The target is the IrrE N-terminal-like domain-containing protein from Oscillospiraceae.

Target sequence: MDATSLLVELYCQAYADGISVFSRYPVGELGAATIEMNGRYAVFIDDEQFGTAADELCALAHECGHVHTGATHAVASPYDLIERHEYRADRWAIHQLLPPERLQKALGSGGECWQLAEELGLPQHFICKAIDLYRAEGRLQ

Starting minibinder: QRFKSLEEVLAFVDESFDRLDAEGPPSLEELVEFFEYVDDDSVAPLDPEELEVFYDRFWERFEAFARKR

Predicted structure:
């Protein structure tokens, strides 16, 4: 399934999960953000800041990761708490978009992160994060 | 502390979103400041039924505002 199809699917899943997604909101340098108030979540995506559907897909998955892991924060959150929340959001997004068996299968063909990115239809930086995560978790053979 | 009644909070919410509709999209930082201004301290006098009315109105106005952008 290509990045555009996955993006549509993720927007649909977010709606089904009760997340209010605003896909054309200018959030400045962040490109995307998650805000919570009284148990409701709003996810903002400035789709004009993403050059490809794959980049937008990963950004949306990361923000949905904040909702699903409960690792949300205000703009002024402490830096070390922010880093830990970002790790949890990335982990959720990676498991959602690139299950370890799918990555393992692609690695079996060999190649560099950029070649895997072309094969999997996901940004190179996301692939690199996924490899690092799954190796640290012992999920890659 | 900022508001003494549900009526005052709802008027503030309506006036705030009317102003935002006229001025164009705020930055994320401006939105966070707005959310913090209407935080728990602002709504502390409201009972649970009043809080439901407030949060429902706020999210209704916010979603309408954000989707227009």
């Amino acid at each position: 399934m290509d990045a555009t199809s996955l993006l549509v699917e993720l927007y649909c899943q977010a709606y089904a999960d009760g997340i209010s997604v605003f896909s054309r909101y200018p959030v400045g340098e962040l490109g995307a953000a998650t805000i919570e108030m009284n148990g409701r979540y709003a996810v903002f995506i400035d789709d004009e800041q993403f050059g490809t559907a794959a980049d937008e897909l990963c950004a949306l998955a990361h923000e949905c990761g904040h909702v699903h892991t409960g690792a949300t924060h205000a703009v002024a959150s402490p830096y070390d708490l922010i880093e830990r929340h970002e790790y949890r959001a990335d982990r959720w997004a990676i498991h959602q978009l690139l299950p370890p068996e799918r990555l393992q299968k692609a690695l079996g063909s060999g190649g560099e992160c950029w070649q895997l990115a072309e094969e999997l239809g996901l940004p190179q930086h996301f692939i690199c994060k996924a490899i690092d995560l799954y190796r640290a978790e012992g999920r890659l053979q | 502390q900022r508001f003494k009644s549900l009526e005052e909070v709802l008027a503030f919410v309506d006036e705030s979103f009317d102003r935002l509709d006229a001025e164009g999209p705020p930055s994320l930082e401006e939105l966070v400041e707005f959310f913090e201004y209407v935080d728990d301290d602002s709504v502390a006098p409201l009972d649970p039924e009043e809080l439901e009315v407030f949060y429902d109105r706020f999210w209704e106005r916010f979603e309408a505002f954000a989707r227009k952008r």

Every structure here is a prediction, and every verdict on binding is computed from the modelled interface rather than measured.

## Candidate 1: V32->L and E63->H

In the starting binder, V32 on helix 2 rests against target V75, while E63 on helix 3 hydrogen-bonds to target S20 and forms a salt bridge with target R40. Swapping both is predicted to be harmful, so the starting design remains the parent sequence. The candidate cannot be placed reliably on the target. Losing the carboxylate that pairs with the arginine is a plausible cause, though the larger leucine may also contribute.

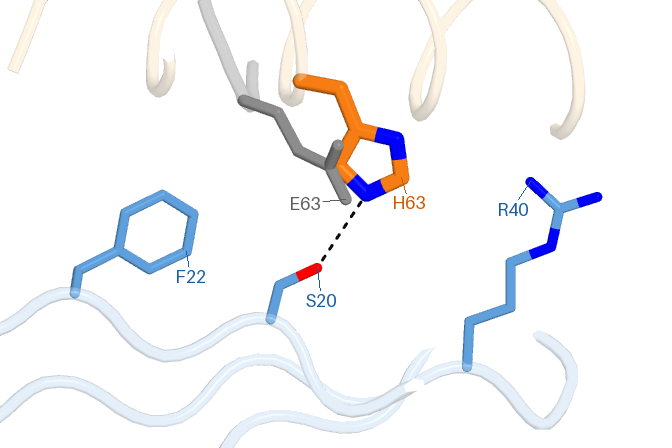
Binder E63->H near target S20, F22 and R40, with the old side chain gray, the new one orange and target residues blue. In every panel, a dashed line is a polar contact in that particular model; the text counts only contacts that most of the models share.

## Candidate 2: F65->H

Binder F65, late in helix 3, lies against Y25 in a target loop. With histidine there, predicted affinity is lower, and the swap is dropped. No dependable binding mode emerges, but the tyrosine probably prefers a nonpolar phenyl ring to a smaller, more polar imidazole.

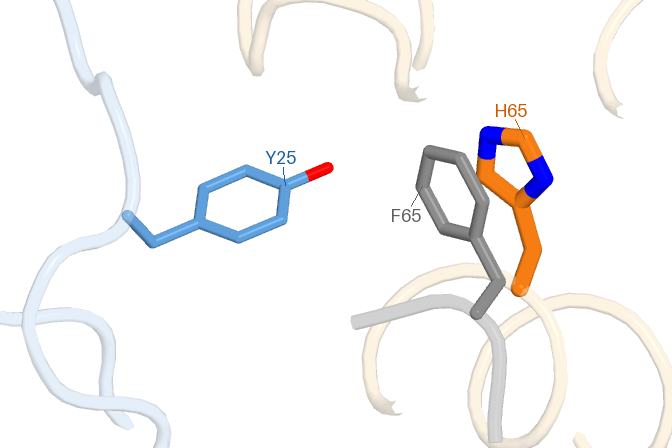
Binder F65->H beside target Y25.

## Candidate 3: L28->P and P45->V

Both swaps are in binder helix 2, where L28 touches target V27 and P45 has no persistent target contact. Predicted binding is greatly improved, and this becomes the parent sequence.

P28 keeps target V27 and also reaches the strand residues A33 and F44, while V45 stays off the interface. Other contacts shift: binder F35 gains target N38, binder F62 gains target M37, and binder A66 gains target Y25, whereas binder V32, F35 and Y55 lose target V75, I35 and M37, respectively. Proline is often comfortable at the start of a helix, and its compact ring may let the binder seat more closely. Removing the proline at 45 could also help the helix, so the credit cannot be divided.

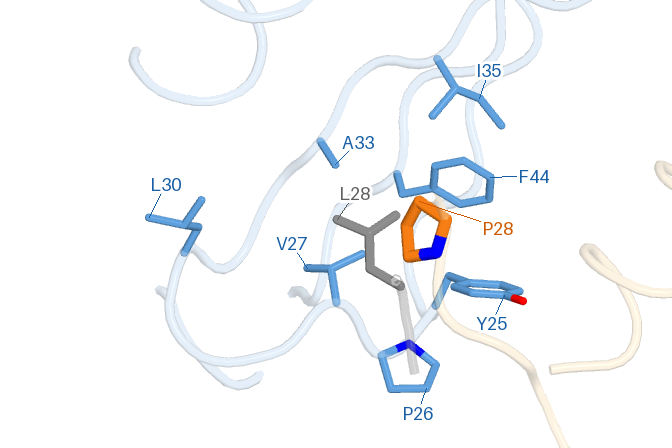
Binder L28->P among target residues including Y25, V27, A33 and F44.

## Candidate 4: P26->D and W59->H

Binder P26, in the loop before helix 2, makes a backbone hydrogen bond to target Y25, and W59 on binder helix 3 covers target M37, R40 and Y41. The candidate underperforms badly in silico and is set aside. Its placement is uncertain. Histidine probably cannot cover the strand surface as an indole does, and aspartate adds a charge to the loop, so either swap could be responsible.

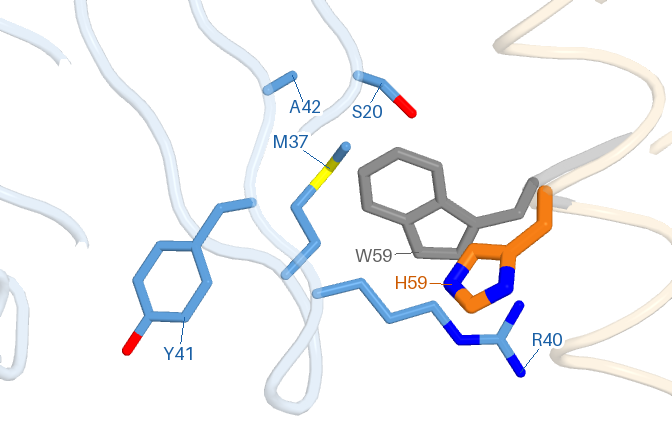
Binder W59->H, overlaid on the parent's pose, near target M37, R40, Y41 and A42.

## Candidate 5: P26->A

This time binder P26, whose backbone bonds to target Y25, changes alone. The result is expected to be a much weaker binder, and proline stays. There is no trustworthy complex to inspect. Alanine can offer the same backbone carbonyl, so the contacts do not explain the drop in this parent sequence.

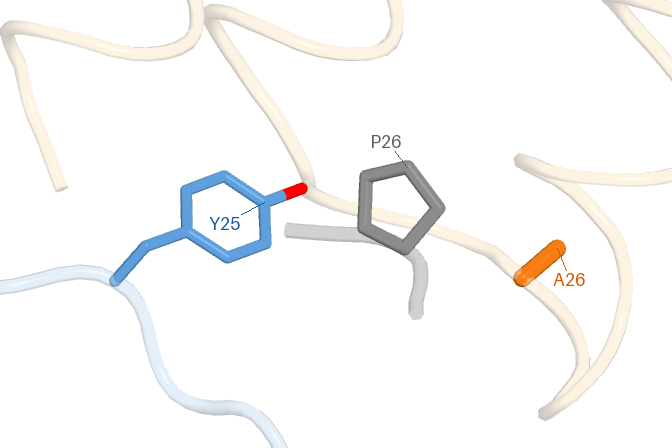
Binder P26->A, overlaid on the parent's pose, beside target Y25.

## Candidate 6: P26->A and A66->P

The same loop swap next to target Y25 now comes with a change at binder A66, which nestles against target F22 and Y25. Predicted binding is sharply reduced, and neither swap is kept. The model settles on no clear arrangement. Proline may distort helix 3, but P26->A alone already gives a large drop here, so the cost of P66 is unknown.

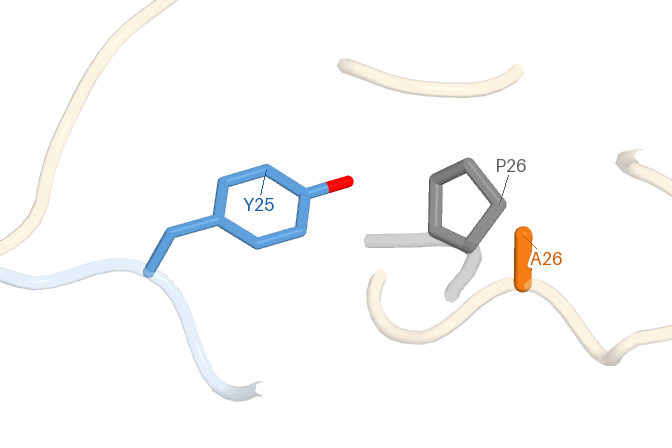
The binder's P26->A swap and target Y25, shown in the parent's pose.

## Candidate 7: F62->I

Binder F62 projects from helix 3 into a hydrophobic patch formed by target F22, M37, A42 and F44. Isoleucine is predicted to be harmful, so phenylalanine is retained. Of that patch, I62 reaches only F22. Binder V32 picks up target M37, but binder E63 loses its bond to target S20, and binder R67 lets go of target V21 and F22. The shorter, branched side chain seems unable to span the patch, which may unsettle the rest of the helix.

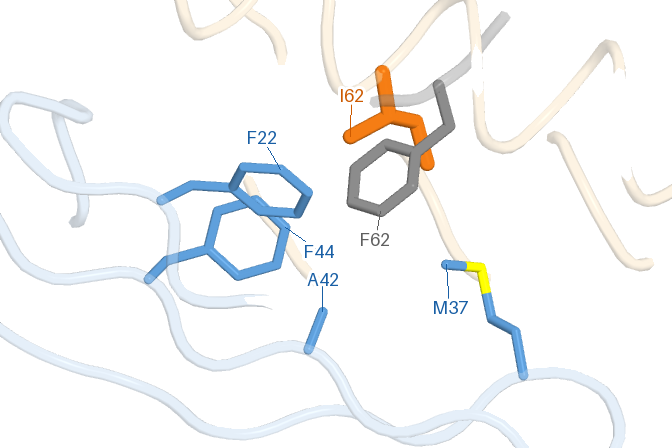
Binder F62->I facing target F22, M37, A42 and F44.

## Candidate 8: F65->H

Binder F65 still leans on target Y25, and histidine is now tried with P28 and V45 in place. Predicted affinity is far lower, and the parent sequence stands. Again no reliable complex forms in the model. Seeing this in two backgrounds strengthens the inference that the tyrosine needs a hydrophobic partner here.

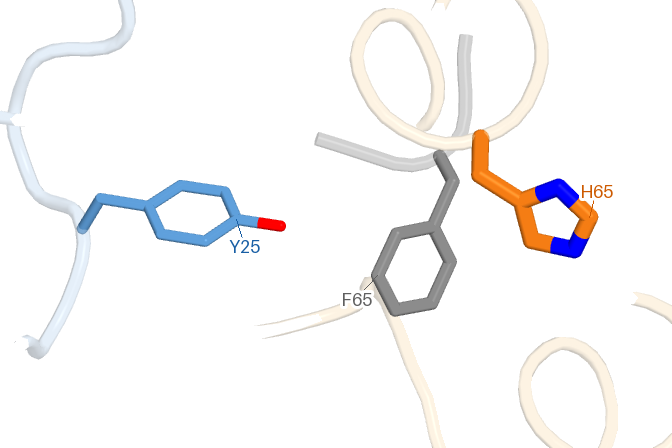
Binder F65->H next to the ring of target Y25.

## Candidate 9: L31->R and D56->V

Binder L31 on helix 2 touches target F44, and binder D56 on helix 3 forms a salt bridge with target R40. This pair is predicted to be very harmful and is discarded. The binding mode is unresolved, but both swaps look costly: one brings a charge to a hydrophobic contact, and the other removes a charge from an ion pair.

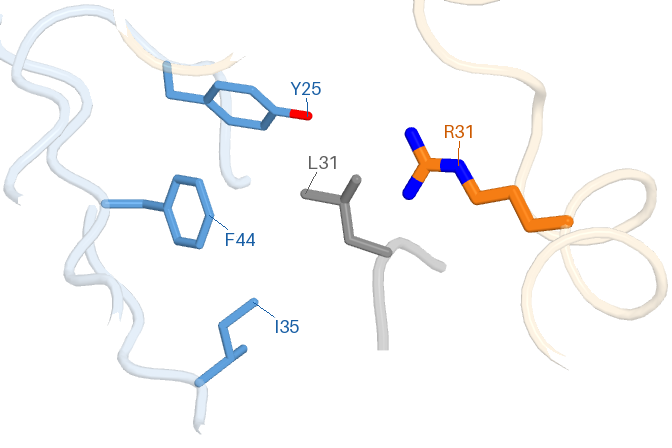
Binder L31->R, overlaid on the parent's pose, near target Y25, I35 and F44.

## Candidate 10: D39->E and R69->Q

Binder D39 on helix 2 makes no lasting target contact, while the binder's last residue, R69, lies against target Y25. The candidate outperforms the parent sequence in silico, and both swaps are carried forward. Q69 still touches the tyrosine, E39 still has no regular partner, and binder F35 loses target N38. These contacts do not account for the gain. Glutamate's greater helix propensity or the removal of a positive charge might contribute.

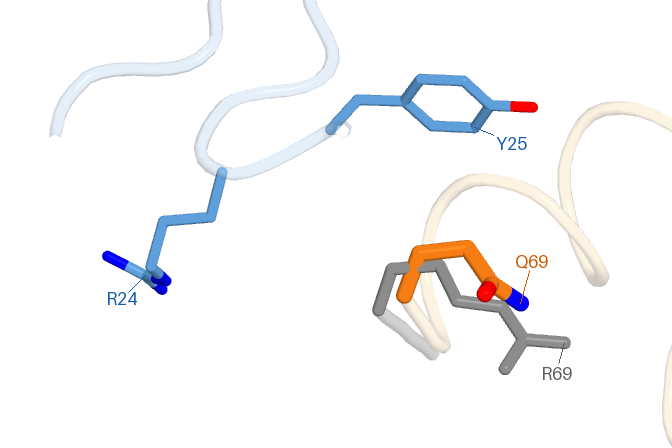
Binder R69->Q beside target R24 and Y25.

## Candidate 11: F58->N and R67->K

On binder helix 3, F58 presses against target M37, and R67 both hydrogen-bonds to the backbone of target V21 and lies along target F22. With the two swapped, predicted binding is greatly reduced, so neither is adopted. No convincing pose is found. Asparagine would give up hydrophobic cover of the methionine, and lysine lacks arginine's flat guanidinium group, but their effects cannot be separated.

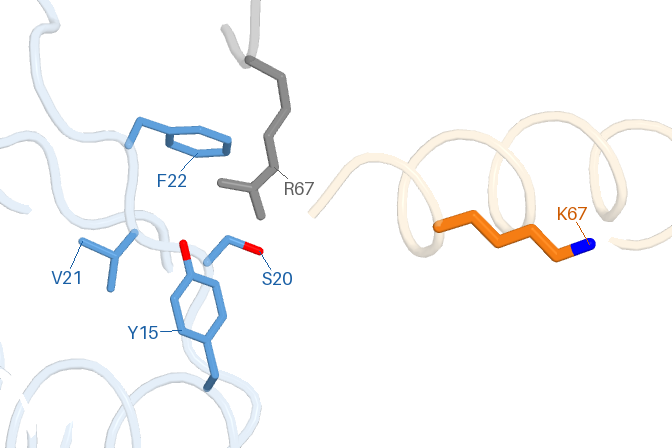
Binder R67->K, overlaid on the parent's pose, near target Y15, S20, V21 and F22.

## Candidate 12: L31->R and F62->Y

Binder L31 and F62 meet target F44 from different helices, and F62 also touches target F22, M37 and A42. This candidate is expected to be a far weaker binder and is dropped. Its position on the target is ill defined. Both swaps put polar groups into a greasy patch. L31->R has now featured in two large losses, which is suggestive, although it is not isolated in either.

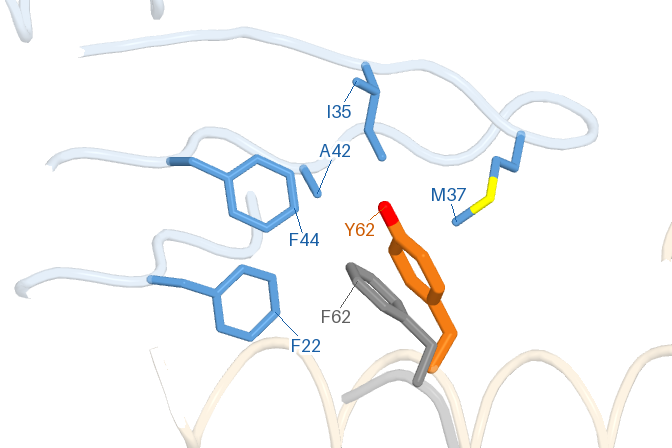
Binder F62->Y, overlaid on the parent's pose, among target F22, I35, M37, A42 and F44.

## Candidate 13: F35->T and A66->Y

Binder F35 on helix 2 contacts target M37, and the small binder A66 sits against target F22 and Y25. Predicted affinity is much lower, leaving the parent sequence as it is.

T35 keeps the methionine, and Y66 adds target F44 to its partners. Binder L31 gains target I35, and binder E39 and F54 gain target M37. However, binder P25 leaves target P26, binder P26 loses its hydrogen bond to target Y25, and binder P28 loses target A33. The bulky tyrosine may prise this loop region away, though threonine could also weaken helix 2.

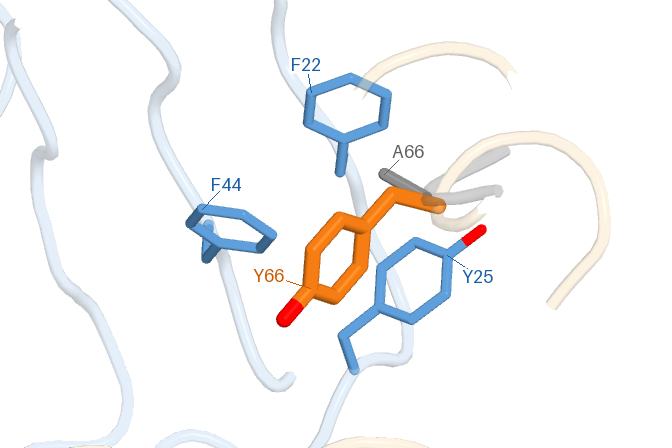
Binder A66->Y among target F22, Y25 and F44.

## Candidate 14: P26->A

Binder P26, still bonded through its backbone to target Y25, is swapped in a parent sequence that now carries E39 and Q69. Here alanine is predicted to be helpful, and it is kept. A26 makes the same hydrogen bond, so the contacts do not explain the reversal from candidate 5. The effect may depend on the intervening swaps, one of which also touches target Y25, or it may reflect variability in the predictions.

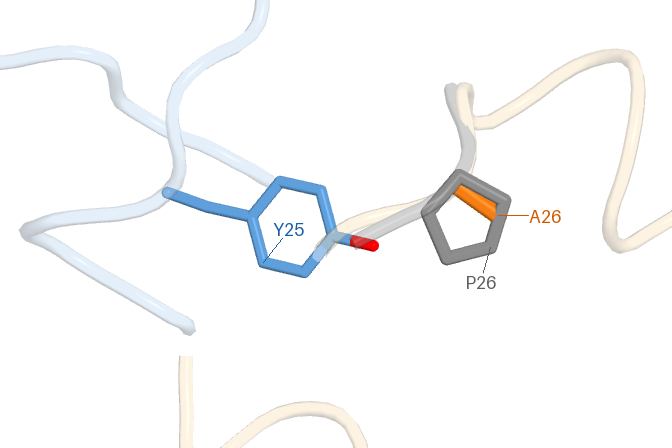
Binder P26->A alongside target Y25.

## Candidate 15: R67->F

Binder R67 reaches the backbone of target V21 with a hydrogen bond and rests on target F22. With phenylalanine, predicted binding is essentially unchanged, and the parent sequence keeps arginine. F67 loses the bond and only grazes the target's F22 ring, suggesting that these contacts near the helix end are dispensable.

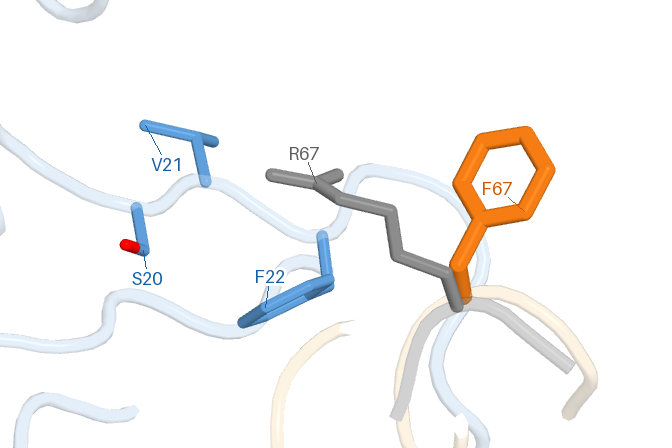
Binder R67->F near target S20, V21 and F22.

## Candidate 16: P28->Y and A66->P

Binder P28 fits against target V27, A33 and F44, and binder A66 against target F22 and Y25. The candidate underperforms by a wide margin in silico and is not retained. It has no well-defined docking position. Tyrosine may be too large for the space at 28, while proline at 66 would remove a backbone hydrogen bond within helix 3.

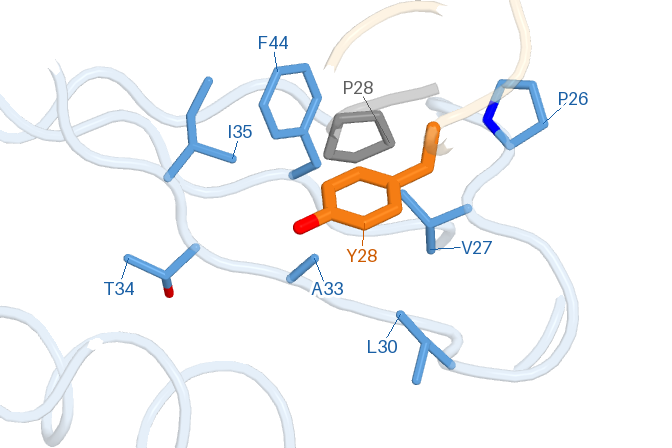
Binder P28->Y among target residues including V27, A33, I35 and F44.

## Candidate 17: P28->L and F62->L

Binder P28, touching target V27, A33 and F44, reverts to leucine, and a second leucine replaces binder F62 over target F22, M37, A42 and F44. The combination is predicted to be strongly harmful, and both swaps are dropped. L28 retains only target F44, L62 retains only target M37, and binder E29 loses target V75. Hydrophobic character alone seems insufficient: as candidates 3 and 7 also suggest, shape probably matters at these sites.

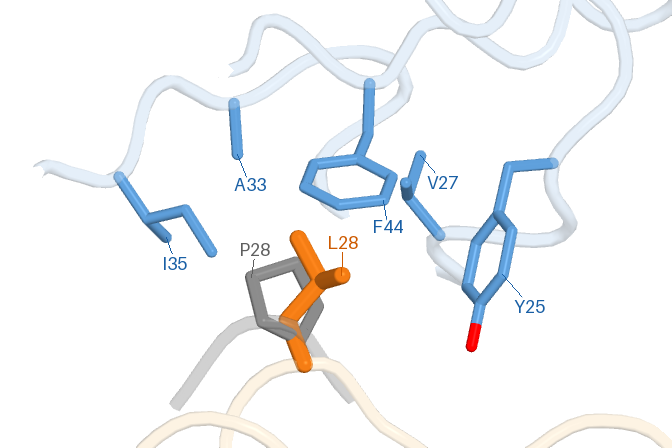
Binder P28->L facing target Y25, V27, A33, I35 and F44.

## Candidate 18: P28->I and A66->V

Branched side chains replace binder P28, against target V27, A33 and F44, and binder A66, against target F22 and Y25. Predicted affinity is far lower, so the parent sequence holds.

Both positions keep their partners, with I28 adding target Y25 and I35, and V66 adding target F44. Binder L31, F35 and Y55 also gain target Y25, I35 and M37, respectively. Yet binder P25 loses target P26, and binder F62 loses target M37. Much of this resembles the starting interface, so the added bulk may undo the seating reached in candidate 3.

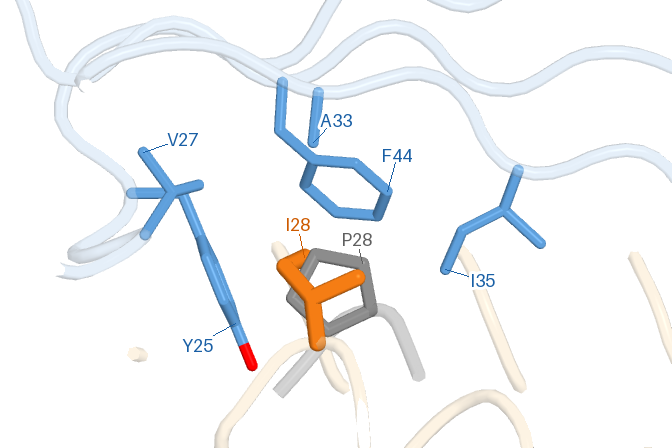
Binder P28->I surrounded by target Y25, V27, A33, I35 and F44.

## Candidate 19: E63->Y and R67->K

Binder E63 hydrogen-bonds to target S20, while binder R67 engages the target's V21 backbone and F22 ring. This candidate is expected to be a much weaker binder and is set aside. The model offers no credible complex. Since position 67 tolerates phenylalanine, suspicion falls on losing the glutamate, but lysine also appears in candidate 11 and cannot be cleared.

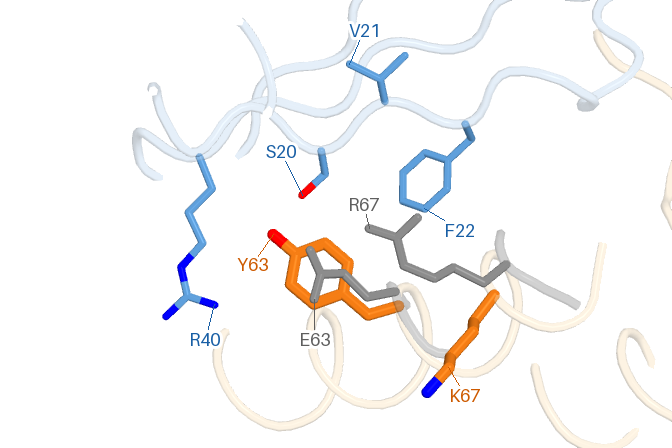
Binder E63->Y and R67->K near target S20, V21, F22 and R40.

## The best design and what the target wants

The best design is candidate 14, which carries P26->A, L28->P, D39->E, P45->V and R69->Q. It far outperforms the starting binder in silico, and its interface is modelled with confidence.

Final sequence: QRFKSLEEVLAFVDESFDRLDAEGPASPEELVEFFEYVEDDSVAVLDPEELEVFYDRFWERFEAFARKQ

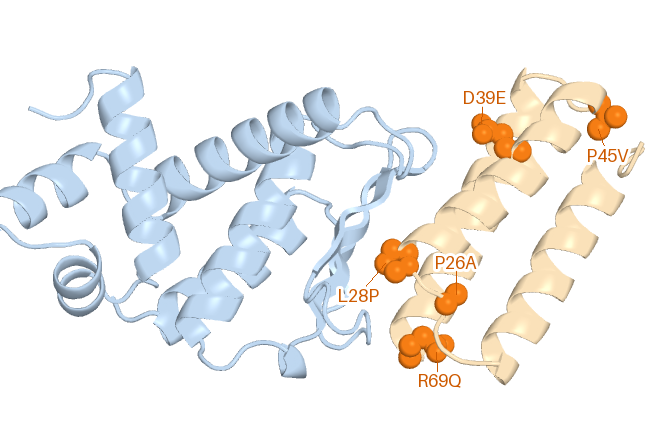
The final complex, with the target pale blue, the binder pale orange and the side chains that differ from the start as orange spheres.

The predictions favor a hydrophobic binder face laid across the target's strand residues F22, M37, A42 and F44. Binder F62 spans all of them and does better than isoleucine. Around it, binder L31 meets target F44, and the binder aromatics F35, F58 and W59 gather on target M37, although the case for these four rests on paired swaps. At the target loop, Y25 favors phenylalanine over histidine at binder position 65 and hydrogen-bonds to the backbone at binder position 26, where the choice of alanine or proline varies with the background.

The predictions also favor compact residues where the chains come close, namely proline at binder 28 and alanine at binder 66. Every candidate that enlarges either does much worse, always alongside a second swap, and sometimes despite new contacts. Among polar positions, acidic binder D56 and E63, facing target R40 and S20, seem worth keeping, while the hydrogen bond from binder R67 appears optional. The changes to avoid, on this computed evidence, are charged or polar groups in the hydrophobic patch, smaller replacements for the aromatics, extra bulk at 28 or 66, and probably proline within helix 3.